Scientist: The target is a DUF3791 domain-containing protein from Bacteroidales.

Target sequence: MSRDNDISYFVSFCIEQYKKAKGMDGAETASLFFSSGVASYLADNFDVLHTQSRQWLIEEIEAKIEGRESR

Starting antibody Fv, numbered sequentially along each chain: VH: EVQLVESGGGLVQPGGSLRLSCAASGFSISDHAIHWVRQAPGKGLEWVASIVPLIGYSSYADSVKGRFTISADTSKNTAYLQMNSLRAEDTAVYYCARQRYSDRGGPLGIYFEYWGQGTLVTVSS VL: DIQMTQSPSSLSASVGDRVTITCRASQSISNYLAWYQQKPGKAPKLLIYSASRLQSGVPSRFSGSRSGTDFTLTISSLQPEDFATYYCQQGYGAPLTFGQGTKVEIK

In silico complex, binder last:
Amino acid sequence: MSRDNDISYFVSFCIEQYKKAKGMDGAETASLFFSSGVASYLADNFDVLHTQSRQWLIEEIEAKIEGRESR
Amino acid sequence: EVQLVESGGGLVQPGGSLRLSCAASGFSISDHAIHWVRQAPGKGLEWVASIVPLIGYSSYADSVKGRFTISADTSKNTAYLQMNSLRAEDTAVYYCARQRYSDRGGPLGIYFEYWGQGTLVTVSS
Amino acid sequence: DIQMTQSPSSLSASVGDRVTITCRASQSISNYLAWYQQKPGKAPKLLIYSASRLQSGVPSRFSGSRSGTDFTLTISSLQPEDFATYYCQQGYGAPLTFGQGTKVEIK
């Protein structure tokens, strides 16, 4: 299987989960992920991030959007 | 109390098959990465496979790719390792382990916090 | 793949000794390093994660440190229950890899 497909699925999964958690529309969420650099962050760190819990990912994404350092 | 209990080990001939089970209690496997780690007699630890049920993702060590399949049945709160085309070098105690998660925003990294007792697989003529 | 080179392979020590075990990663793994203790016939037990963070319930005589790709587990004053085999493990990504282990034996 393609690693790029796995990474793309993970980023899409995160967009969907964040959308649902924040009550945002999909285009708005996707635009936010790309403009904030979160999409790149998730893709670049797939190997470590993809095993984290849903709630952990939502909190990490929110922190990155706000410009806070990872804990 | 978090517990993992492996079962399904035993004696099998080369080329044979065996399915290991990892029954989880005290948490839902749908929310956690589950890993299989093996240890040949008198040897060190070797990661075998991982499953992340949340996103439906599995990964395997090169030594077992194409022969082993990790899966999860969330309705039974159990992970499985299907082992086909077994070889003598697959002889080991097989542990299942749950990845450590922190509360909100904890440190990154893949670490094995909870382990089962292990189940012995012996591949011999 | 990331190789973890652990040293020494074994050591003999007395109760009360300061013991140091090292582990080197073949490439940067940030601080994504765990240490485990394993006694005969038992599953490994997580001691240290994130290179230096102590797992809950682990005695404070255990500590971990990092310098670049070199990682160290220190037992400040060895106790009878500490005679075991110790493993490092990189948690950076699959394939997840372990050092070959260090057996700490009674002198």
């Amino acid at each position: 299987m393609s690693r790029d497909n796995d990474i793309s699925y993970f980023v899409s999964f995160c967009i969907e989960q964040y959308k649902k958690a924040k009550g945002m529309d999909g285009a708005e969420t996707a635009s936010l992920f790309f403009s904030s650099g979160v999409a790149s962050y998730l893709a670049d760190n797939f190997d470590v991030l993809h095993t984290q819990s849903r709630q952990w990912l939502i909190e990490e994404i929110e922190a990155k959007i706000e410009g806070r350092e990872s804990r | 109390e978090v517990q993992l209990v492996e079962s399904g080990g035993g004696l099998v001939q080369p080329g044979g098959s065996l399915r290991l089970s990892c029954a989880a209690s005290g948490f839902s496997i749908s929310d956690h990465a589950i890993h299989w780690v093996r240890q040949a007699p008198g040897k060190g630890l070797e990661w075998v496979a991982s499953i992340v049920p949340l996103i439906g993702y599995s990964s395997y060590a090169d030594s077992v790719k194409g022969r082993f399949t990790i899966s999860a049945d969330t309705s039974k709160n159990t992970a499985y390792l299907q082992m086909n085309s077994l070889r003598a070098e697959d002889t080991a105690v097989y542990y299942c382990a749950r990845q450590r998660y922190s509360d909100r925003g904890g440190p990154l990294g893949i670490y094995f916090e909870y382990w089962g007792q292990g189940t012995l697989v012996t591949v011999s003529s | 793949d990331i190789q973890m080179t652990q040293s020494p392979s074994s050591l003999s020590a007395s109760v009360g000794d300061r013991v140091t075990i090292t582990c080197r990663a073949s490439q940067s793994i940030s601080n994504y390093l765990a240490w485990y203790q394993q006694k005969p016939g038992k599953a490994p037990k997580l001691l240290i994660y994130s290179a230096s963070r102590l797992q809950s319930g682990v005695p404070s005589r255990f500590s971990g440190s990092r310098s670049g790709t070199d990682f160290t587990l220190t037992i400040s004053s060895l106790q009878p229950e500490d005679f075991a085999t110790y493993y490092c493990q990189q948690g950076y990504g699959a394939p997840l890899t372990f050092g070959q282990g260090t057996k700490v034996e009674i002198k």

Colleague: Every structure and binding outcome here is a model's output, not a measurement.

Scientist: Should heavy V52K be considered a downgrade from the starting design?

Colleague: Yes, a predicted downgrade. Heavy V52, in CDR-H2, rests against the target's H50 and T51, whereas the lysine cannot be placed reliably. A long, charged side chain probably fits poorly there. The starting design remains the incumbent.

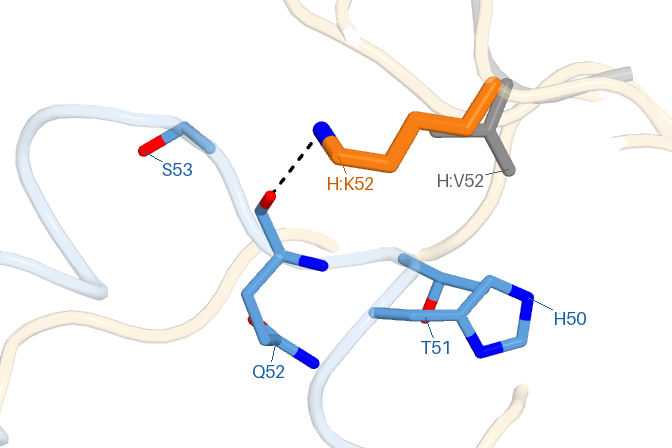
Heavy V52K near target H50, T51, Q52 and S53, with the old side chain gray, the new one orange and target residues blue. The close-ups each come from a single predicted structure, whose polar contacts are dashed; the discussion ignores those that don't recur across predictions.

Scientist: Suppose I claim that heavy L108P and the incumbent are predicted to bind about equally. True or false?

Colleague: False; the proline design is predicted to bind better, and it becomes the incumbent. In CDR-H3, leucine touches target V48 and W56, while proline also reaches L49 and Q52. Heavy S102 gains a hydrogen bond to target Q52, and the heavy D103 backbone gains one to W56, though heavy A33 and Y101 lose contacts. The compact ring may both fit this largely hydrophobic patch and steady the loop.

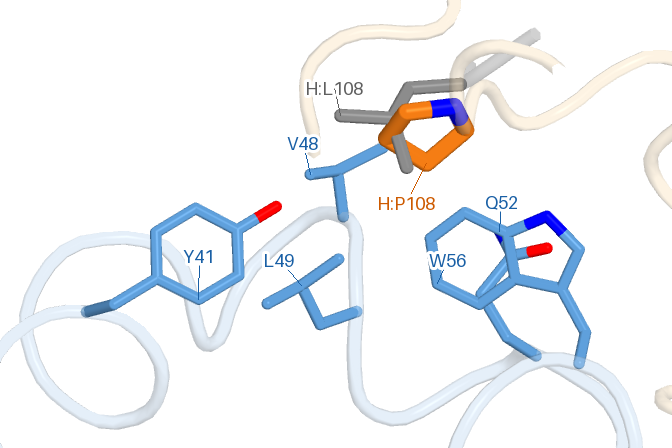
Heavy L108P with target V48, L49, Q52 and W56.

Scientist: Does heavy G105D/G109L weaken the interaction?

Colleague: Yes, the modelled interaction weakens, so neither replacement is kept. Position 105 trades a backbone hydrogen bond to target R71 for simple contact. Leucine 109 gains a backbone bond to target Q52, which glycine only grazes, but light Y32 loses target V48. CDR-H3 may need glycine's flexibility at one or both positions.

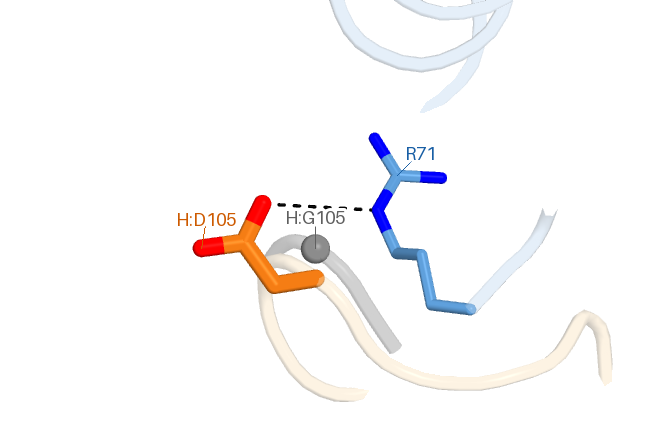
Heavy G105D beside target R71.

Scientist: Heavy L54Y with light Y92I would impair recognition. True?

Colleague: Not true; predicted recognition stays about steady. Heavy L54 lies against target F13 and R54. Tyrosine gives up F13, adds contact with Q52 and S53, and hydrogen-bonds to the T51 and Q52 backbone. Heavy D31 gains a salt bridge to target R54, and heavy I55 reaches Y9 and F10. Light 92, in CDR-L3, stays peripheral. The extra contacts bring no clear benefit, and the incumbent stands.

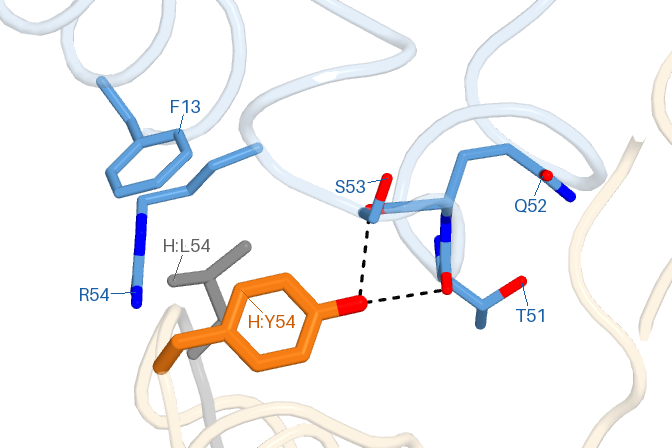
Heavy L54Y among target F13, T51, Q52, S53 and R54.

Scientist: Is heavy G106K predicted to bind less well than the incumbent?

Colleague: No, comparable binding is predicted. The glycine's backbone hydrogen-bonds to target W56 and R71, and lysine keeps only the R71 bond. This CDR-H3 position seems to tolerate a side chain without profiting from it, so glycine stays.

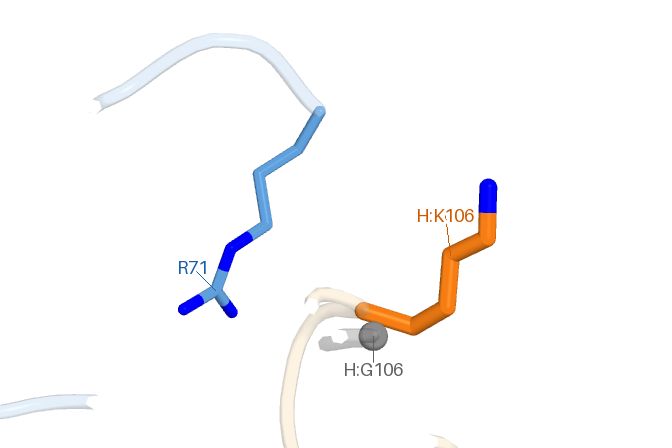
Heavy G106K beside target R71.

Scientist: Which way does light Y32F shift predicted affinity?

Colleague: Neither way; predicted affinity is essentially unchanged. Both rings sit against target V48 from CDR-L1, which suggests the hydroxyl contributes little. The incumbent keeps its tyrosine.

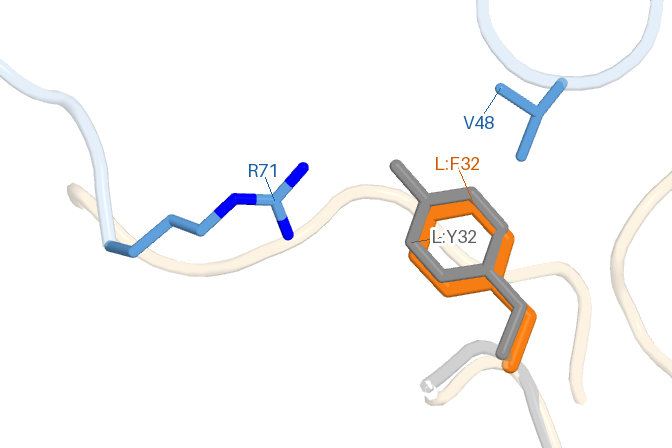
Light Y32F with target V48 and R71.

Scientist: Is heavy P107E a step down from the incumbent?

Colleague: No, a predicted step up, and it is carried forward. Proline only brushes target W56 and R71. Glutamate lies against R71 and forms a backbone-to-backbone hydrogen bond with it, as does heavy G105. Removing proline frees a backbone NH and may let the loop settle along the target's C-terminus. The negative charge could also suit arginine, although no salt bridge appears.

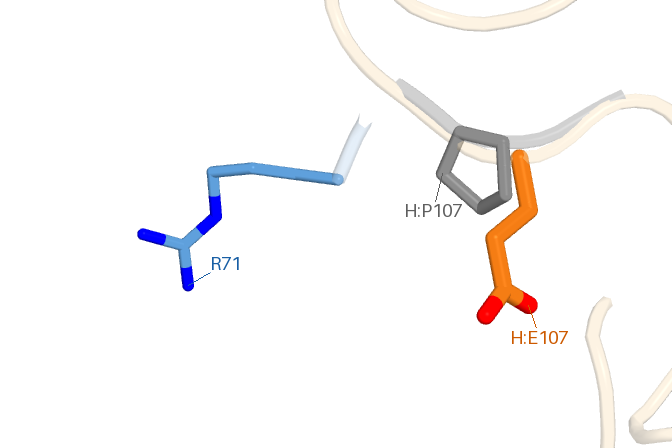
Heavy P107E beside target R71.

Scientist: True or false: heavy Y57I is expected to bind about as well as the incumbent.

Colleague: False; it is predicted to bind better and takes over. Tyrosine and isoleucine touch the same target residues from CDR-H2, namely D6, F46 and H50, so the contacts don't explain the gain. Perhaps the smaller, branched hydrophobe fits more comfortably.

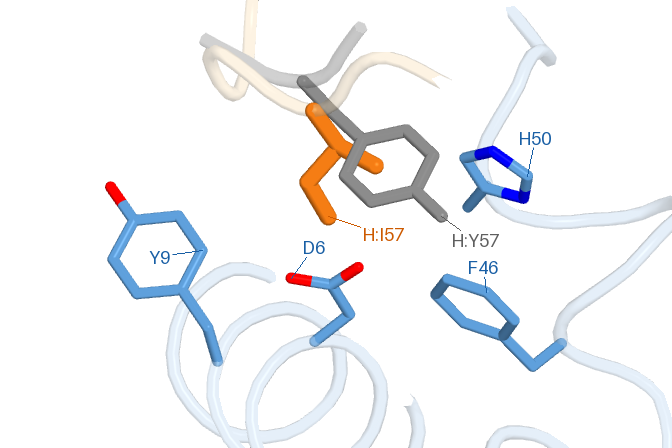
Heavy Y57I with target D6, Y9, F46 and H50.

Scientist: Does light Y92N/A94F loosen the interaction?

Colleague: No, the computed interaction tightens, and both replacements join the incumbent. Light A94 has no lasting target contact, whereas phenylalanine lies against D47, H50 and T51 and hydrogen-bonds to D47 through its backbone. Light 92 only skims target D47 and V48 either way. Filling unused space at 94 is a plausible explanation, but neither replacement is tested alone.

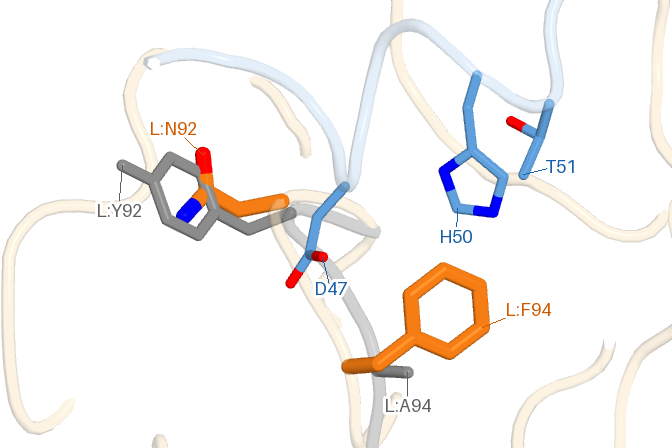
Light Y92N/A94F with target D47, H50 and T51.

Scientist: Is it true that heavy V52H would impair recognition?

Colleague: True, predicted recognition suffers, and valine stays. Histidine keeps valine's contact with target T51 and adds a hydrogen bond to the Q52 backbone. Nearby contacts shift: heavy A33, I55 and I57 pick up target T51, F10 and Y9 respectively, but I55 loses H50. Together with the lysine result, this suggests a site suited to something small and nonpolar.

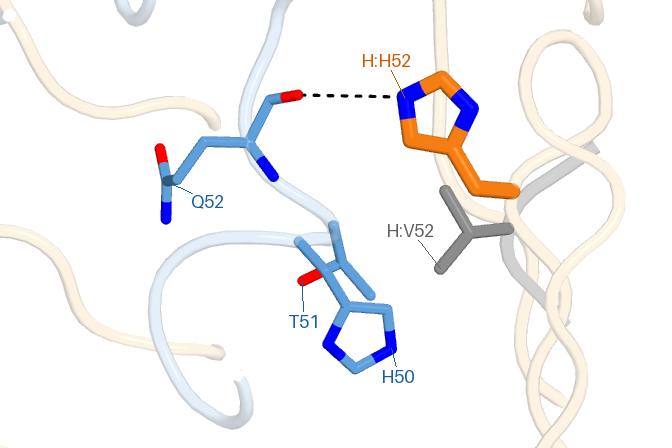
Heavy V52H with target H50, T51 and Q52.

Scientist: Would heavy Y101R with light G91R be expected to bind less well?

Colleague: Yes, it is predicted to bind much less well, and both replacements are dropped. Heavy Y101, in CDR-H3, rests on target S53, which arginine hardly reaches. Light R91 presses on target V48, where glycine makes only slight contact, and heavy G106 loses its backbone bond to W56. Crowding or added positive charge could be responsible, but the two arginines can't be judged separately.

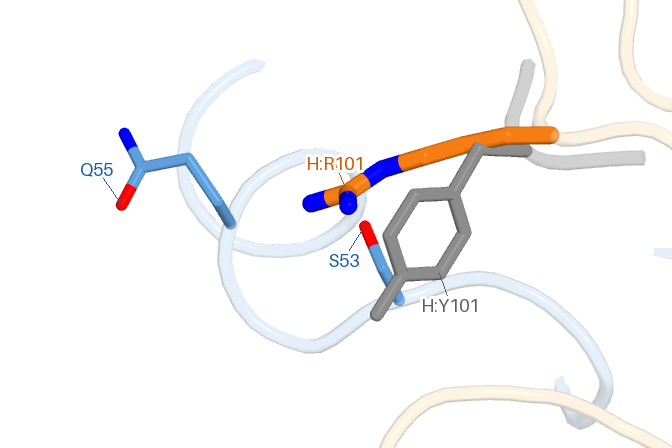
Heavy Y101R near target S53 and Q55.

Scientist: Predict the direction in which light G93N moves affinity.

Colleague: Neither direction, going by the prediction. Asparagine hydrogen-bonds to target D47, which glycine merely brushes from CDR-L3. The new bond may only replace one with water. The incumbent is unchanged.

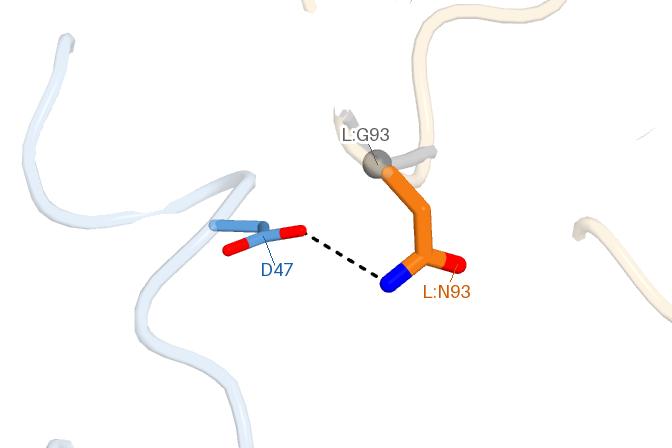
Light G93N beside target D47.

Scientist: Should I count heavy I57S with light F94R as a downgrade?

Colleague: Yes, a large predicted downgrade, so neither is adopted. Serine loses isoleucine's contact with target F46 and only grazes D6 and H50. Arginine loses phenylalanine's backbone bond to target D47 and its snug fit against D47, H50 and T51. Heavy I110 also comes away from target V48. Stripping hydrophobic cover from around H50 probably hurts, and the nearby D47 offers arginine no salt bridge.

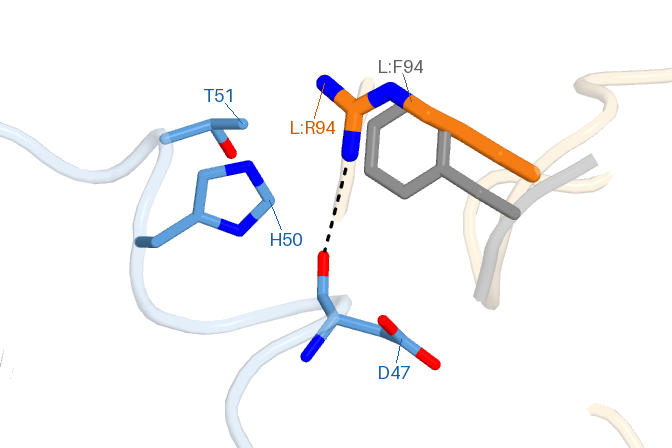
Light F94R with target D47, H50 and T51.

Scientist: My claim is that heavy D103I/P108G roughly matches the incumbent. True or false?

Colleague: False; it is predicted to bind far worse, and the incumbent holds. Isoleucine loses the backbone bond from heavy D103 to target W56. Glycine retains only faint contact with V48 and Q52 from proline's patch. Heavy S102 lets go of target Q52 and W56, and heavy R104 of E59, despite a new heavy G106 backbone bond to E60. The loop seems to lose its seating, though either replacement could contribute.

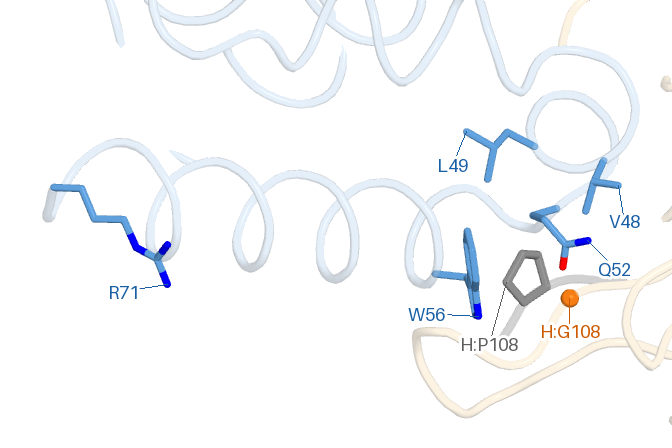
Heavy P108G with target V48, L49, Q52 and W56.

Scientist: Does heavy Q99R/D103F weaken the interaction?

Colleague: Yes, sharply in the model, so both are discarded. Arginine preserves the hydrogen bond that heavy Q99 makes from CDR-H3 to target T51. Phenylalanine has no stable target contact, forfeiting aspartate's backbone bond to W56. Heavy S102 and G106 also lose W56, although heavy Y101 gains it, and the salt bridge from heavy R104 to target E59 breaks. Aspartate may help shape the loop, but its role isn't isolated.

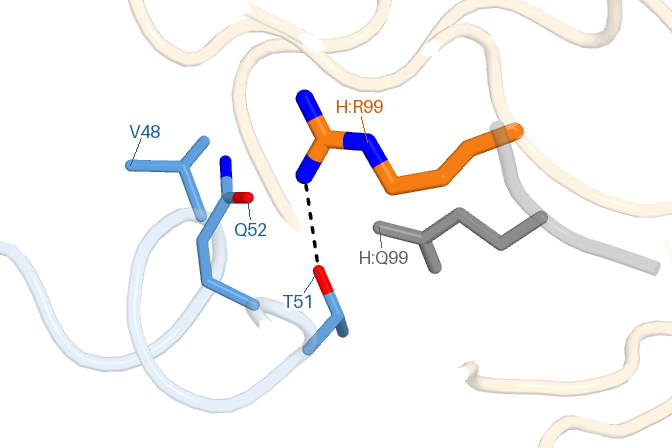
Heavy Q99R with target V48, T51 and Q52.

Scientist: Heavy P108F would impair recognition of the target. True?

Colleague: True, predicted recognition is badly impaired, and proline stays. Phenylalanine still touches target V48, L49 and W56, but not Q52. The heavy S102 hydrogen bond to Q52 disappears, as do the heavy D103 and G106 backbone bonds to W56. Since proline also outperforms leucine, compactness and backbone restraint probably matter more here than hydrophobic bulk.

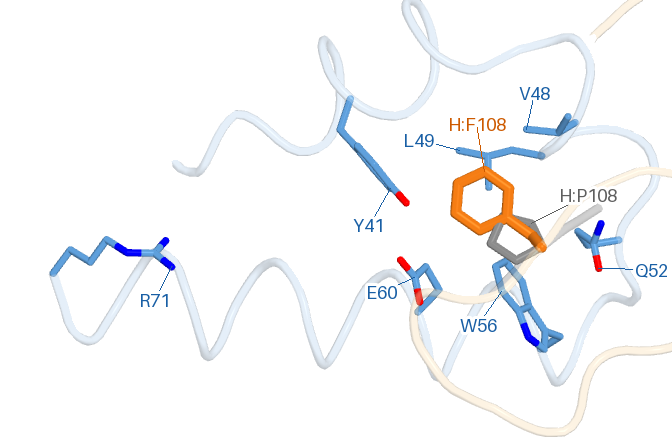
Heavy P108F with target V48, L49, Q52 and W56.

Scientist: Is poorer binding expected from heavy Q99Y/R104K?

Colleague: Yes, far poorer binding is predicted, and neither is retained. Tyrosine replaces glutamine's hydrogen bond to target T51 with bonds to the T51 and S53 backbone, and leans on T51 and Q52. Lysine scarcely reaches target E59, losing arginine's salt bridge, and heavy G106 loses its bond to W56. Keeping the charge doesn't keep the bridge here, though the tyrosine may also disturb the loop.

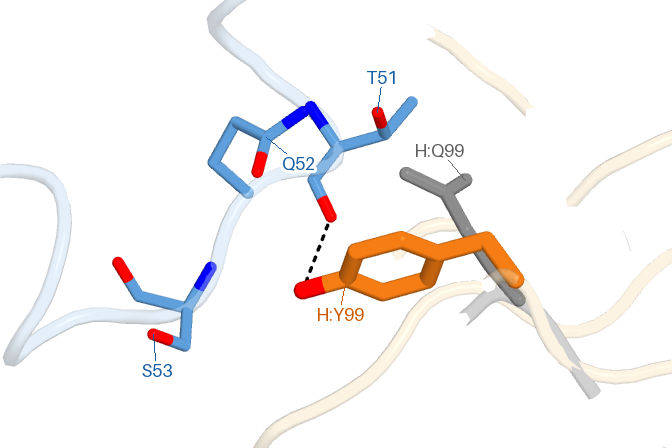
Heavy Q99Y with target T51, Q52 and S53.

Scientist: In which direction does heavy L54M/Y101E shift computed affinity?

Colleague: Upward; predicted affinity rises, and this design becomes the incumbent. Methionine keeps leucine's contacts with target F13 and R54. Glutamate gives up tyrosine's contact with S53 and finds no steady partner, while heavy G106 and G109 lose backbone bonds to target W56 and Q52. These contacts don't account for the gain. Methionine's flexibility or the added negative charge might help.

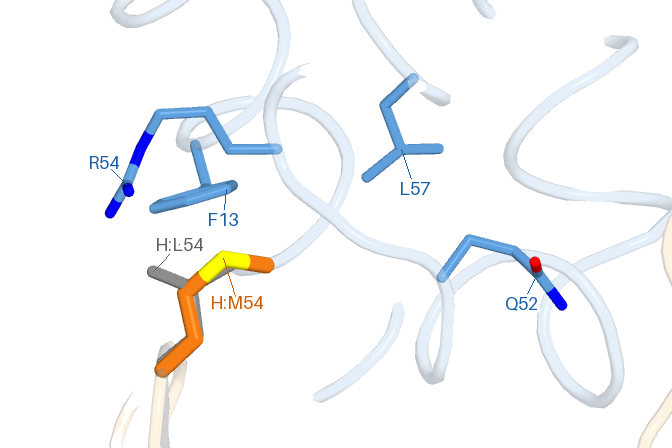
Heavy L54M with target F13, Q52, R54 and L57.

Scientist: Which design is best overall?

Colleague: That one, which combines heavy L54M/Y57I/Y101E/P107E/L108P with light Y92N/A94F. It is predicted to bind far better than the start, with a confidently modelled interface.

Its sequence is: VH: EVQLVESGGGLVQPGGSLRLSCAASGFSISDHAIHWVRQAPGKGLEWVASIVPMIGISSYADSVKGRFTISADTSKNTAYLQMNSLRAEDTAVYYCARQRESDRGGEPGIYFEYWGQGTLVTVSS VL: DIQMTQSPSSLSASVGDRVTITCRASQSISNYLAWYQQKPGKAPKLLIYSASRLQSGVPSRFSGSRSGTDFTLTISSLQPEDFATYYCQQGNGFPLTFGQGTKVEIK

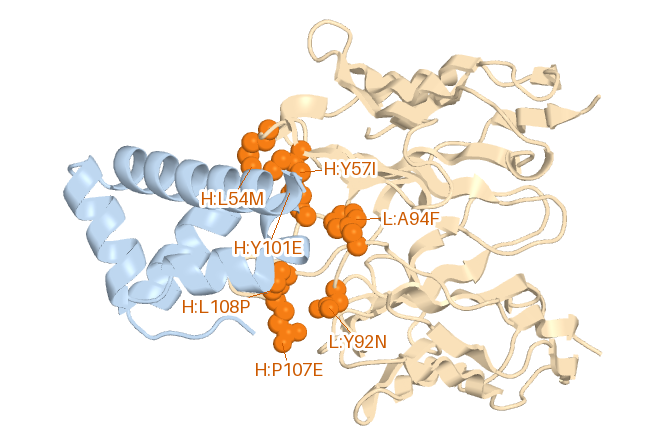
The final complex, with the target pale blue, the binder pale orange and side chains that differ from the start as orange spheres.

Scientist: What does this target want from a binder?

Colleague: The predictions favor hydrophobic cover around target H50 and T51: a small valine at heavy 52, isoleucines at heavy 55 and 57, and, from a paired result, phenylalanine at light 94. Heavy M54 covers target F13 and R54, while heavy I110 and an aromatic ring at light 32 meet V48.

In CDR-H3, they favor a compact proline at heavy 108 against target V48, L49, Q52 and W56, and glutamate at heavy 107 beside R71. The best design also keeps the hydrogen bonds from heavy Q99, S102 and D103 to target T51, Q52 and W56 respectively, and the salt bridge from heavy R104 to E59.

They argue against larger polar residues at heavy 52 and bulk at heavy 108. Paired results also caution against hydrophobes at heavy 103, making heavy 57 and light 94 polar together, and introducing arginines at the interface. An extra hydrogen bond alone does not ensure tighter predicted binding, especially if the established contacts give way.